# Fitting a minibinder to an Rrf2 family regulator

The surface in question belongs to an Rrf2 family transcriptional regulator from Gammaproteobacteria. It runs from a group of helices onto neighboring strands and loops, and mixes nonpolar side chains with exposed backbone and positively charged arginines. A 63-residue minibinder covers it, mostly with the second of its three helices.

Target sequence: MRLTLHTDLALRVLIYLALIRPERATIQQIAETYGISRNHLMKVVHQLVTLGYVRSTRGAGGGIELARDPGNIRIGQLVSRVESDFRLVECFRPDNACVITPVCRLPGMLDEALTRFRETLDQYTLADLTRPRDQAGLKLHLRL

Starting binder: DPDFSPEKMERIKSEFEALVEAADNGDENVSDEDVDEGFLLYLNYLQGDPAAYDEFMARFGSQ

Backbone model:
């Protein structure tokens, strides 16, 4: 199982914004810091604004910032809302053609595993990724 | 709400996508700063700021 680059970038954006609070960032600043495509980053940020994790401010001193306290952003919920595909096998797909699906136990076993994966991540918040004792090291590696 | 009609939402989305495409195609009249500023105006509109729509169209709208 592998999370998409999109989900990875969403987490990186939120970590960045948590570290620089209460300052705002531009898309260019974040893209330069992580060495990533500005166009991909805009798609990620657009989704994060739509989901209510990020807000933007126009004008002088403008940019993007967290819309919620880091302690109120649960990692499992975030990953579940931004990750597009947890369908591990054909059986989870709407177009499933497997002939044994009516009697197969595998979909139920995999669904339970995915539920536990999400529950495990939901024990943590963005604040747990950006603890005060970890911030100096994070900022050093991001050259902040 | 006439400030946030589906028509206006689709229009600013389409215009922003055109701005990004122009920058990607090397249009000398569209800078990286223009894309950044256009993006912030587009996001502010989505967040409930109707004046951001008017400013976007005045600065970047196709006409």
């Amino acid at each position: 199982m592998r999370l998409t680059l999109h989900t990875d970038l969403a987490l990186r954006v939120l970590i960045y914004l948590a570290l620089i609070r209460p300052e705002r960032a531009t898309i260019q600043q974040i893209a330069e810091t992580y060495g990533i495509s500005r166009n991909h980053l805009m798609k990620v940020v657009h989704q994060l604004v739509t989901l209510g994790y990020v807000r933007s401010t126009r004008g002088a001193g403008g940019g993007i910032e967290l819309a919620r306290d880091p302690g109120n952003i649960r990692i499992g919920q975030l990953v579940s809302r931004v990750e597009s595909d947890f369908r591990l096998v054909e059986c989870f797909r709407p177009d499933n053609a497997c002939v044994i699906t009516p009697v197969c136990r595998l979909p139920g076993m995999l669904d339970e595993a995915l539920t536990r994966f999400r529950e495990t991540l939901d024990q943590y918040t963005l604040a747990d990724l950006t603890r005060p004792r970890d911030q100096a090291g994070l900022k050093l590696h991001l050259r902040l | 709400d006439p400030d946030f009609s589906p028509e206006k939402m689709e229009r600013i989305k389409s215009e922003f996508e055109a701005l990004v495409e122009a920058a990607d195609n090397g249009d000398e009249n569209v800078s990286d700063e223009d894309v950044d500023e256009g993006f912030l105006l587009y996001l502010n509109y989505l967040q409930g700021d109707p004046a951001a729509y008017d400013e976007f169209m005045a600065r970047f709208g196709s006409q």

The target's helices offer I27, M42, V45 and V49 as nonpolar partners, alongside the polar Q28, R38, N39 and H46. The target's strands add V54 through T57, G63 and I64, and its loops supply T26, R58 and G62. From here on, residues belong to the binder unless identified as the target's.

Every structure and binding outcome here is a computed prediction, with no measurement behind it. Each design is made from the best one so far, the incumbent, and compared with it.

## Design 1: F16Y

How does the F16Y variant bind compared with the starting binder?

Prediction: It binds more weakly. In the first helix, tyrosine rests against target M42 just as phenylalanine does. But V20 loses target M42, D24 loses its hydrogen bond to target N39, and V35 leaves target R38, while L40 gains target R58. The added hydroxyl may fit poorly at this nonpolar spot and displace its neighbors. F16 stays.

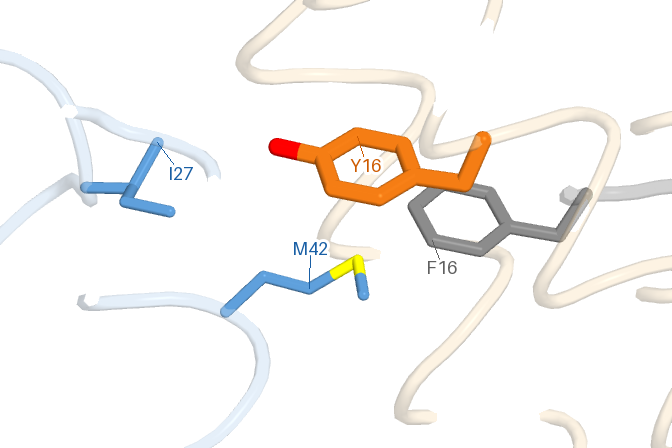
F16Y beside target I27 and M42, with the old side chain gray, the new one orange and target residues blue. These views use one predicted model apiece and draw its polar contacts as dashes; some don't hold up in repeat predictions, and the text doesn't count them.

## Design 2: Q47D

Is binding better after Q47D, or not?

Prediction: No, it's worse. Late in the second helix, Q47 lies against target V49, R55 and S56 and hydrogen-bonds to that serine's backbone and side chain. Aspartate makes no lasting contact, probably because it is shorter and its side chain cannot donate a hydrogen bond. Y42 also lets go of target H46. The change is dropped.

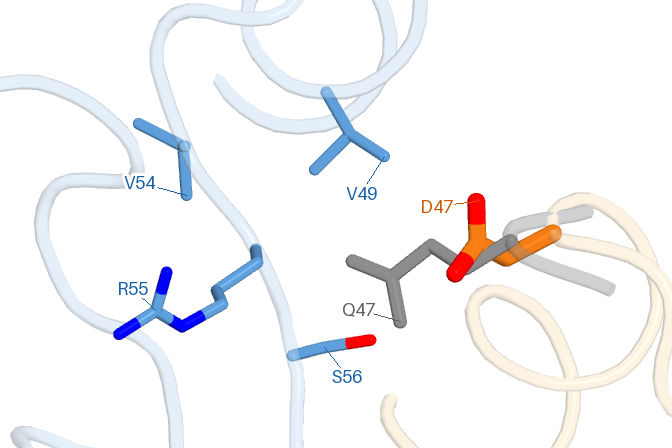
Q47D with target V49, V54, R55 and S56.

## Design 3: D32Y + N44Y

How does D32Y + N44Y compare with the incumbent in affinity?

Prediction: It falls far short. In the incumbent's second helix, D32 forms a salt bridge with target R38, and N44 hydrogen-bonds to target S56. The variant cannot be placed reliably on the target, so its contacts are unknown. Lost charge or added bulk could be responsible, and neither change can be blamed alone. Both are discarded.

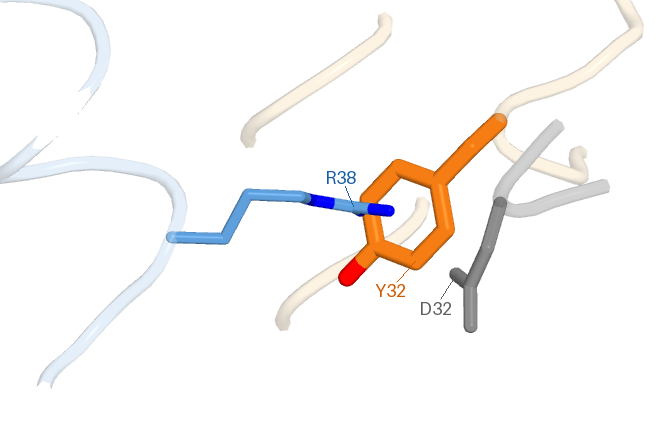
D32Y near target R38, with the variant overlaid on the earlier design's pose.

## Design 4: L40V + N44A

After L40V + N44A, does the binder hold the target more or less avidly?

Prediction: More avidly, it seems. Both changes shrink side chains in the second helix. Where L40 meets only target G63, V40 also reaches target R58 and makes a backbone hydrogen bond to target S56. Alanine gives up N44's hydrogen bonds to that serine and merely grazes it.

Elsewhere, D36 settles against target T26 and Q28, bonding to the latter's backbone, while Y42 and Q47 each lose hydrogen bonding. Smaller side chains may let the helix seat differently, though the credit cannot be divided here. This design becomes the incumbent.

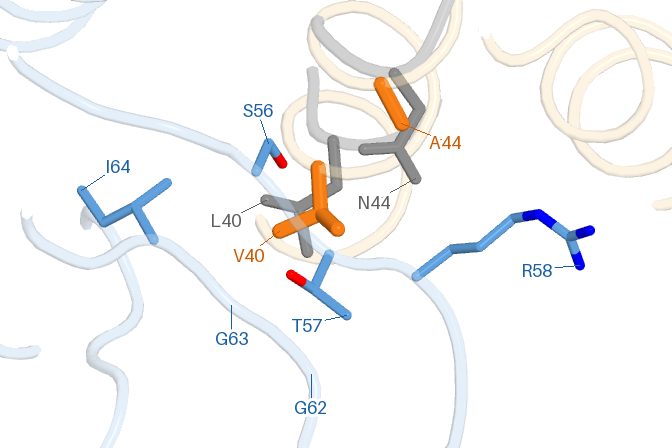
L40V + N44A with target S56, T57, R58, G62, G63 and I64.

## Design 5: V40L

What does V40L do to the strength of the complex?

Prediction: Weakens it. The restored leucine still touches target R58 and G63, but the backbone hydrogen bond to target S56 disappears. D36 slips off target T26 and Y42 off target H46, while Q47 trades a bond to the backbone of target V54 for one to target S56. With F16 and A44 present, valine appears the better fit, and it stays.

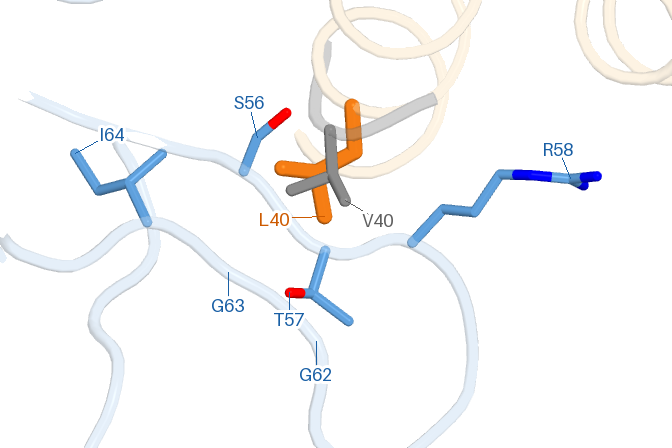
V40L with target S56, T57, R58, G62, G63 and I64.

## Design 6: E28D

How does the E28D variant bind relative to the incumbent?

Prediction: It binds about as well. Position 28 sits in a loop, where neither glutamate nor aspartate keeps hold of the target. Shortening this side chain while preserving its charge presumably leaves the interface alone. E28 is retained.

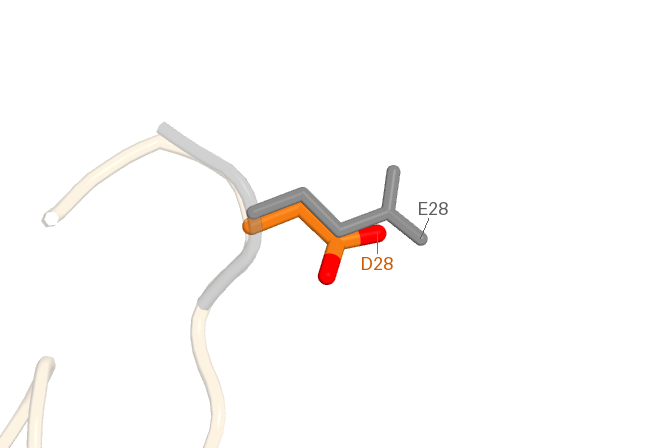
E28D, with no target residue near enough to be drawn.

## Design 7: F39M + Y42N

Is binding better after F39M + Y42N?

Prediction: No, it's worse. The middle of the second helix loses two aromatic rings. M39 keeps target I27 and M42 but exchanges target V45 for target T26, and N42 meets target M42 where Y42 lies against target H46. L43 picks up target M42 and V45, but D24 and D36 lose contacts. The broad rings may cover this surface better, although their separate roles are untested. Neither change is kept.

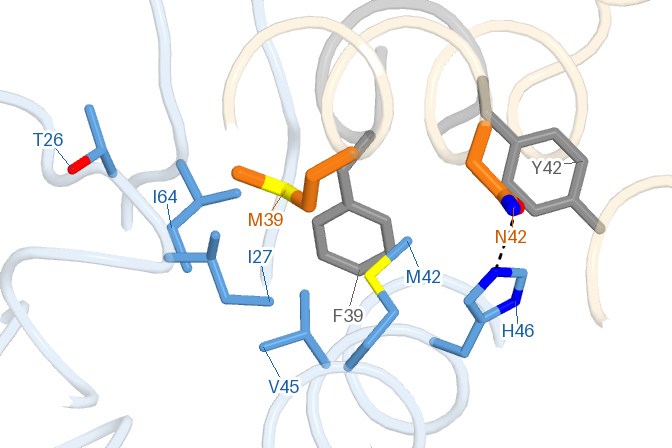
F39M + Y42N with target T26, I27, M42, V45, H46 and I64.

## Design 8: D24G + Q47D

Where does the affinity of D24G + Q47D stand against the incumbent's?

Prediction: Far below it. In the incumbent, D24 in the first helix pairs with target R38 and hydrogen-bonds to target N39, while Q47 bonds to the backbone of target V54 and S56. No trustworthy arrangement emerges for the variant. Q47D is already unfavorable in design 2, and glycine may add to the cost by removing a charge and loosening the helix. The incumbent stands.

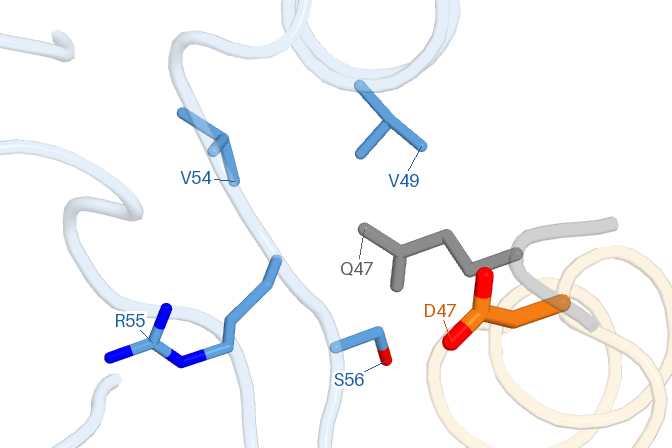
Q47D near target V49, V54, R55 and S56, with the variant overlaid on the earlier design's pose.

## Design 9: V20Q

After V20Q, does the binder bind more or less avidly?

Prediction: Apparently neither. In the first helix, V20 leans on target M42, whereas glutamine turns to target N39 and hydrogen-bonds there. D32 and D36 gain interactions with target R38 as D24 and V35 lose theirs, and F16 leaves target M42. The gains and losses plausibly cancel, so a new hydrogen bond need not mean an improvement. V20 stays.

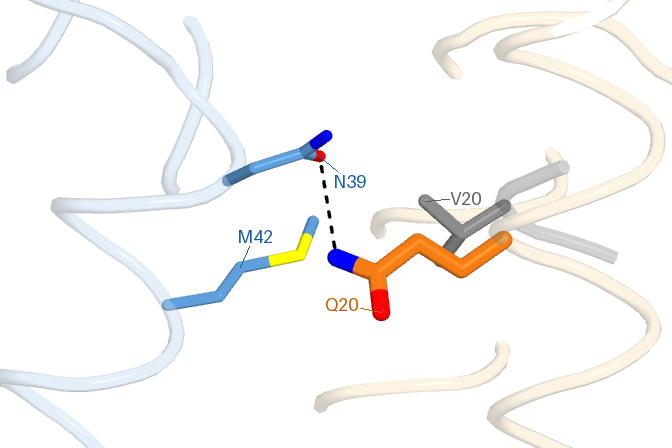
V20Q with target N39 and M42.

## Design 10: D32N

What does D32N do to the strength of the complex?

Prediction: Nothing notable. Early in the second helix, the salt bridge to target R38 becomes a hydrogen bond. A neutral group of similar shape seems sufficient, perhaps because D24 still offers that arginine a negative charge. The incumbent keeps D32.

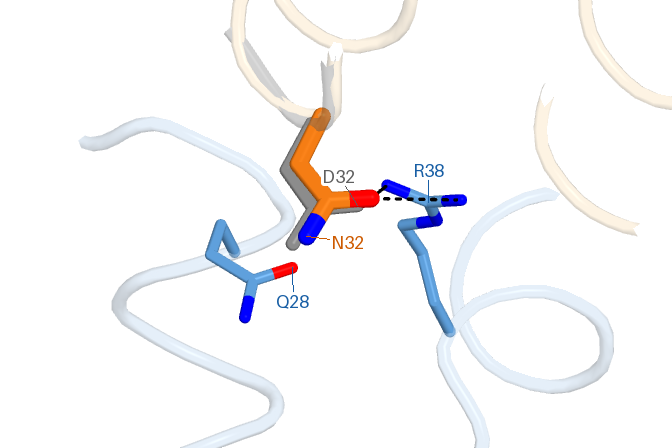
D32N with target Q28 and R38.

## Design 11: F16M

How does the F16M variant bind compared with the incumbent?

Prediction: It binds more tightly. Methionine meets target M42, as phenylalanine does, so the differences lie elsewhere. Y42 regains its hydrogen bond to target H46, L43 reaches target V45, and V20 shifts from target M42 to target R38. D24 loses its bond to target N39, and D36 its packing against target Q28. A flexible nonpolar chain may let the helices settle more comfortably than a rigid ring does. F16M joins L40V and N44A in the incumbent.

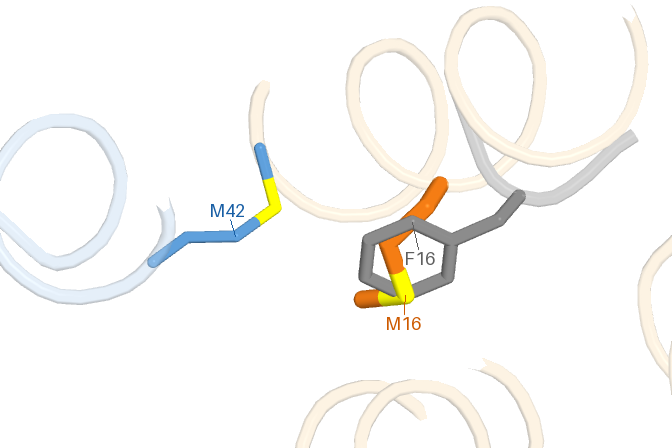
F16M beside target M42.

## Design 12: L41I + L43M

Is binding better after L41I + L43M, or not?

Prediction: No, it's much worse. In the second helix, L41 rests against target R58, which isoleucine only brushes. M43 keeps L43's contacts with target V49 and S56 but swaps target V45 for target H46, and Q47 moves against target S56. These modest shifts do not explain so large a drop. Both leucines stay.

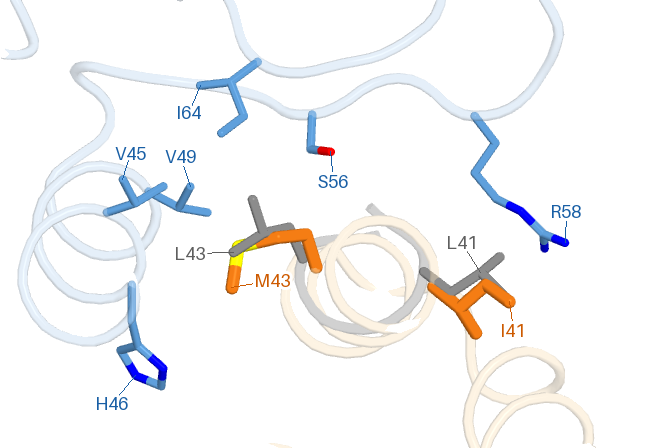
L41I + L43M with target V45, H46, V49, S56, R58 and I64.

## Design 13: D36L

How does D36L compare with the incumbent in affinity?

Prediction: It falls far short. From the second helix, D36 nestles against target T26 and hydrogen-bonds to the backbone of target Q28. The variant's position on the target is uncertain. Leucine's side chain cannot make that bond and may leave a backbone group covered but without a partner. D36 is retained.

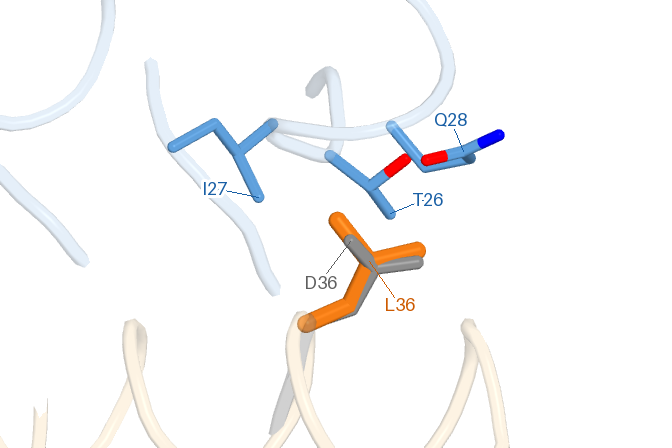
D36L near target T26, I27 and Q28, with the variant overlaid on the earlier design's pose.

## Design 14: P2D

After P2D, is the target bound more or less avidly?

Prediction: Binding looks unchanged. Neither proline nor aspartate makes a persistent target contact from this loop at the binder's N-terminus, so the new charge probably has little to act on. P2 stays.

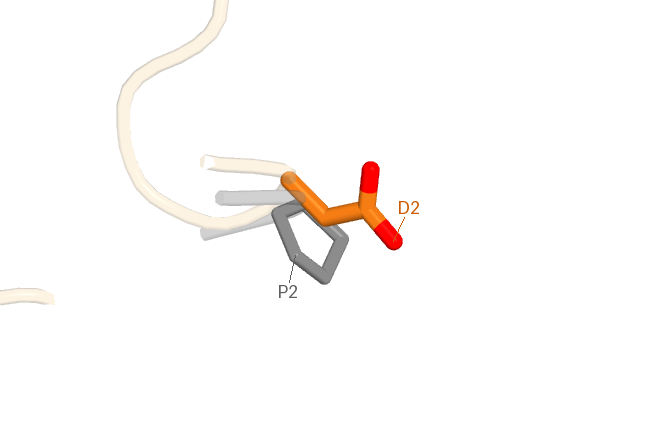
P2D, with no target residue close enough to show.

## Design 15: L41V

What does L41V do to the strength of the complex?

Prediction: Very little. Valine only skims target R58, where leucine makes fuller contact, while V20 recovers target M42 and Q47 gains a hydrogen bond to target S56. Close packing at position 41 therefore looks dispensable. That casts suspicion on L43M in design 12, although neither change there is tested alone. The incumbent keeps L41.

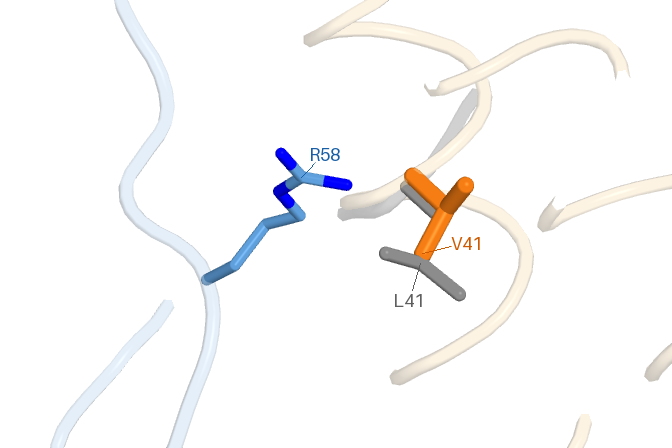
L41V beside target R58.

## Design 16: V40L

With M16 now in place, how does the V40L variant bind compared with the incumbent?

Prediction: It binds more tightly. Leucine keeps target G63 but gives up target R58 and the backbone bond to target S56. V20 returns to target M42 and Q47 gains a hydrogen bond to target S56, while L43 loses target V49 and D49 its salt bridge with target R58.

The same change is unfavorable in design 5, where the only sequence difference is F16. Position 16 may alter how the binder seats, and thus what fits at position 40, though the contacts give no clear mechanism. L40 is carried forward with M16 and A44.

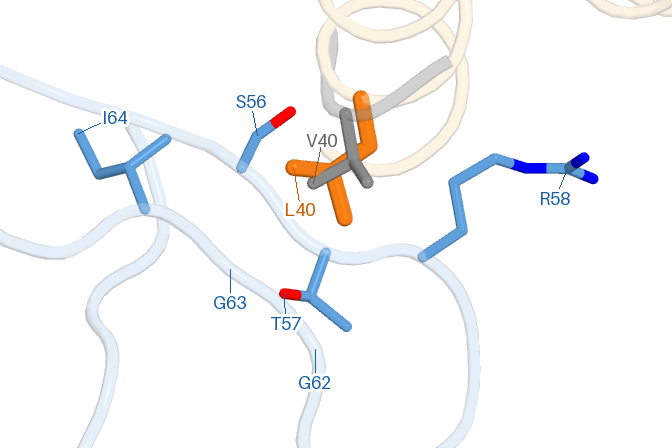
V40L among target S56, T57, R58, G62, G63 and I64.

## Design 17: M16Y

Is binding better after M16Y?

Prediction: No, it's worse. Tyrosine preserves the contact with target M42, which E17 and Y42 now also touch, and L40 gains target R58. V20 loses target M42, but it does so with the favorable F16M too, so that alone is no explanation. Together with design 1, this suggests that a bulky ring with a polar tip suits the site poorly. M16 stays.

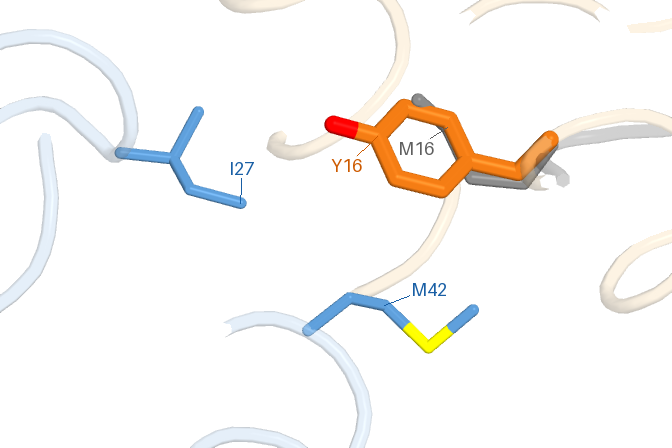
M16Y with target I27 and M42.

## Design 18: D32E + E55R

How does the affinity of D32E + E55R compare with the incumbent's?

Prediction: It falls short. E32 preserves D32's contact with target Q28 and its salt bridge to target R38, though V35 loses that arginine. In the third helix, E55R replaces a salt bridge to target R58 with a positive charge close beside it. Repulsion is the likelier cause, but the changes are not tested separately. Neither is kept.

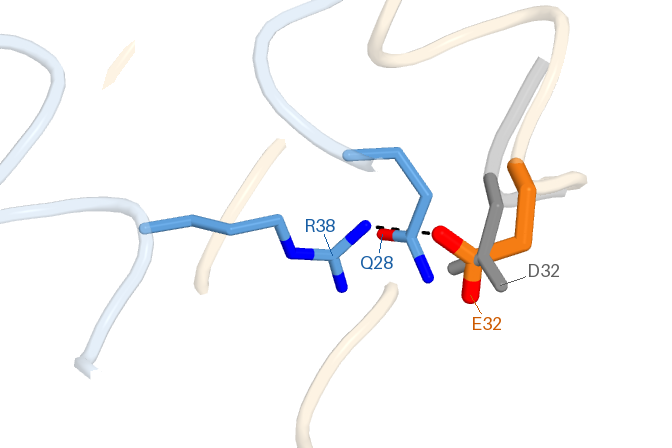
D32E with target Q28 and R38.

## What this target wants

The best binder overall is design 16, predicted to bind far better than the start and with a confidently modelled interface. Because position 40 returns to leucine, its net changes are F16M + N44A.

Final binder: DPDFSPEKMERIKSEMEALVEAADNGDENVSDEDVDEGFLLYLAYLQGDPAAYDEFMARFGSQ

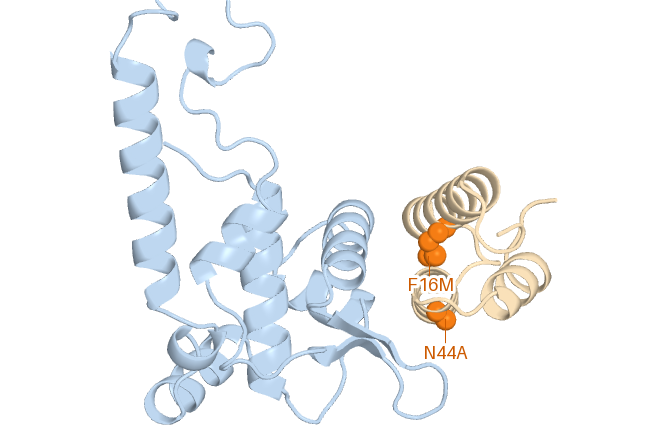
The final complex, with the target pale blue, the binder pale orange and the side chains that differ from the start as orange spheres.

The predictions favor a second helix with a broad, largely nonpolar face: F39 over target I27, M42 and V45, Y42 and L46 at target H46, and L43 against target V45, S56 and I64. From the first helix, M16 and V20 cover target M42. Methionine is preferred at 16, while 20 tolerates glutamine. Near the target's strands, the favored designs carry a small alanine at 44, and the choice between valine and leucine at 40 depends on the residue at 16.

They also favor polar side chains that reach the target's backbone, with D36 at target Q28 and Q47 at target S56. Acidic residues face the arginines, D24 and D32 at target R38 and E55 at target R58, although asparagine serves about equally at 32. Valine is tolerated at 41, as is aspartate at loop positions 2 and 28.

The predictions argue against tyrosine at 16, leucine at 36 and aspartate at 47. With less certainty, because these come from paired changes, they also discourage removing the rings at 39 and 42, adding tyrosines at 32 and 44, or placing glycine at 24, methionine at 43 or a positive charge at 55.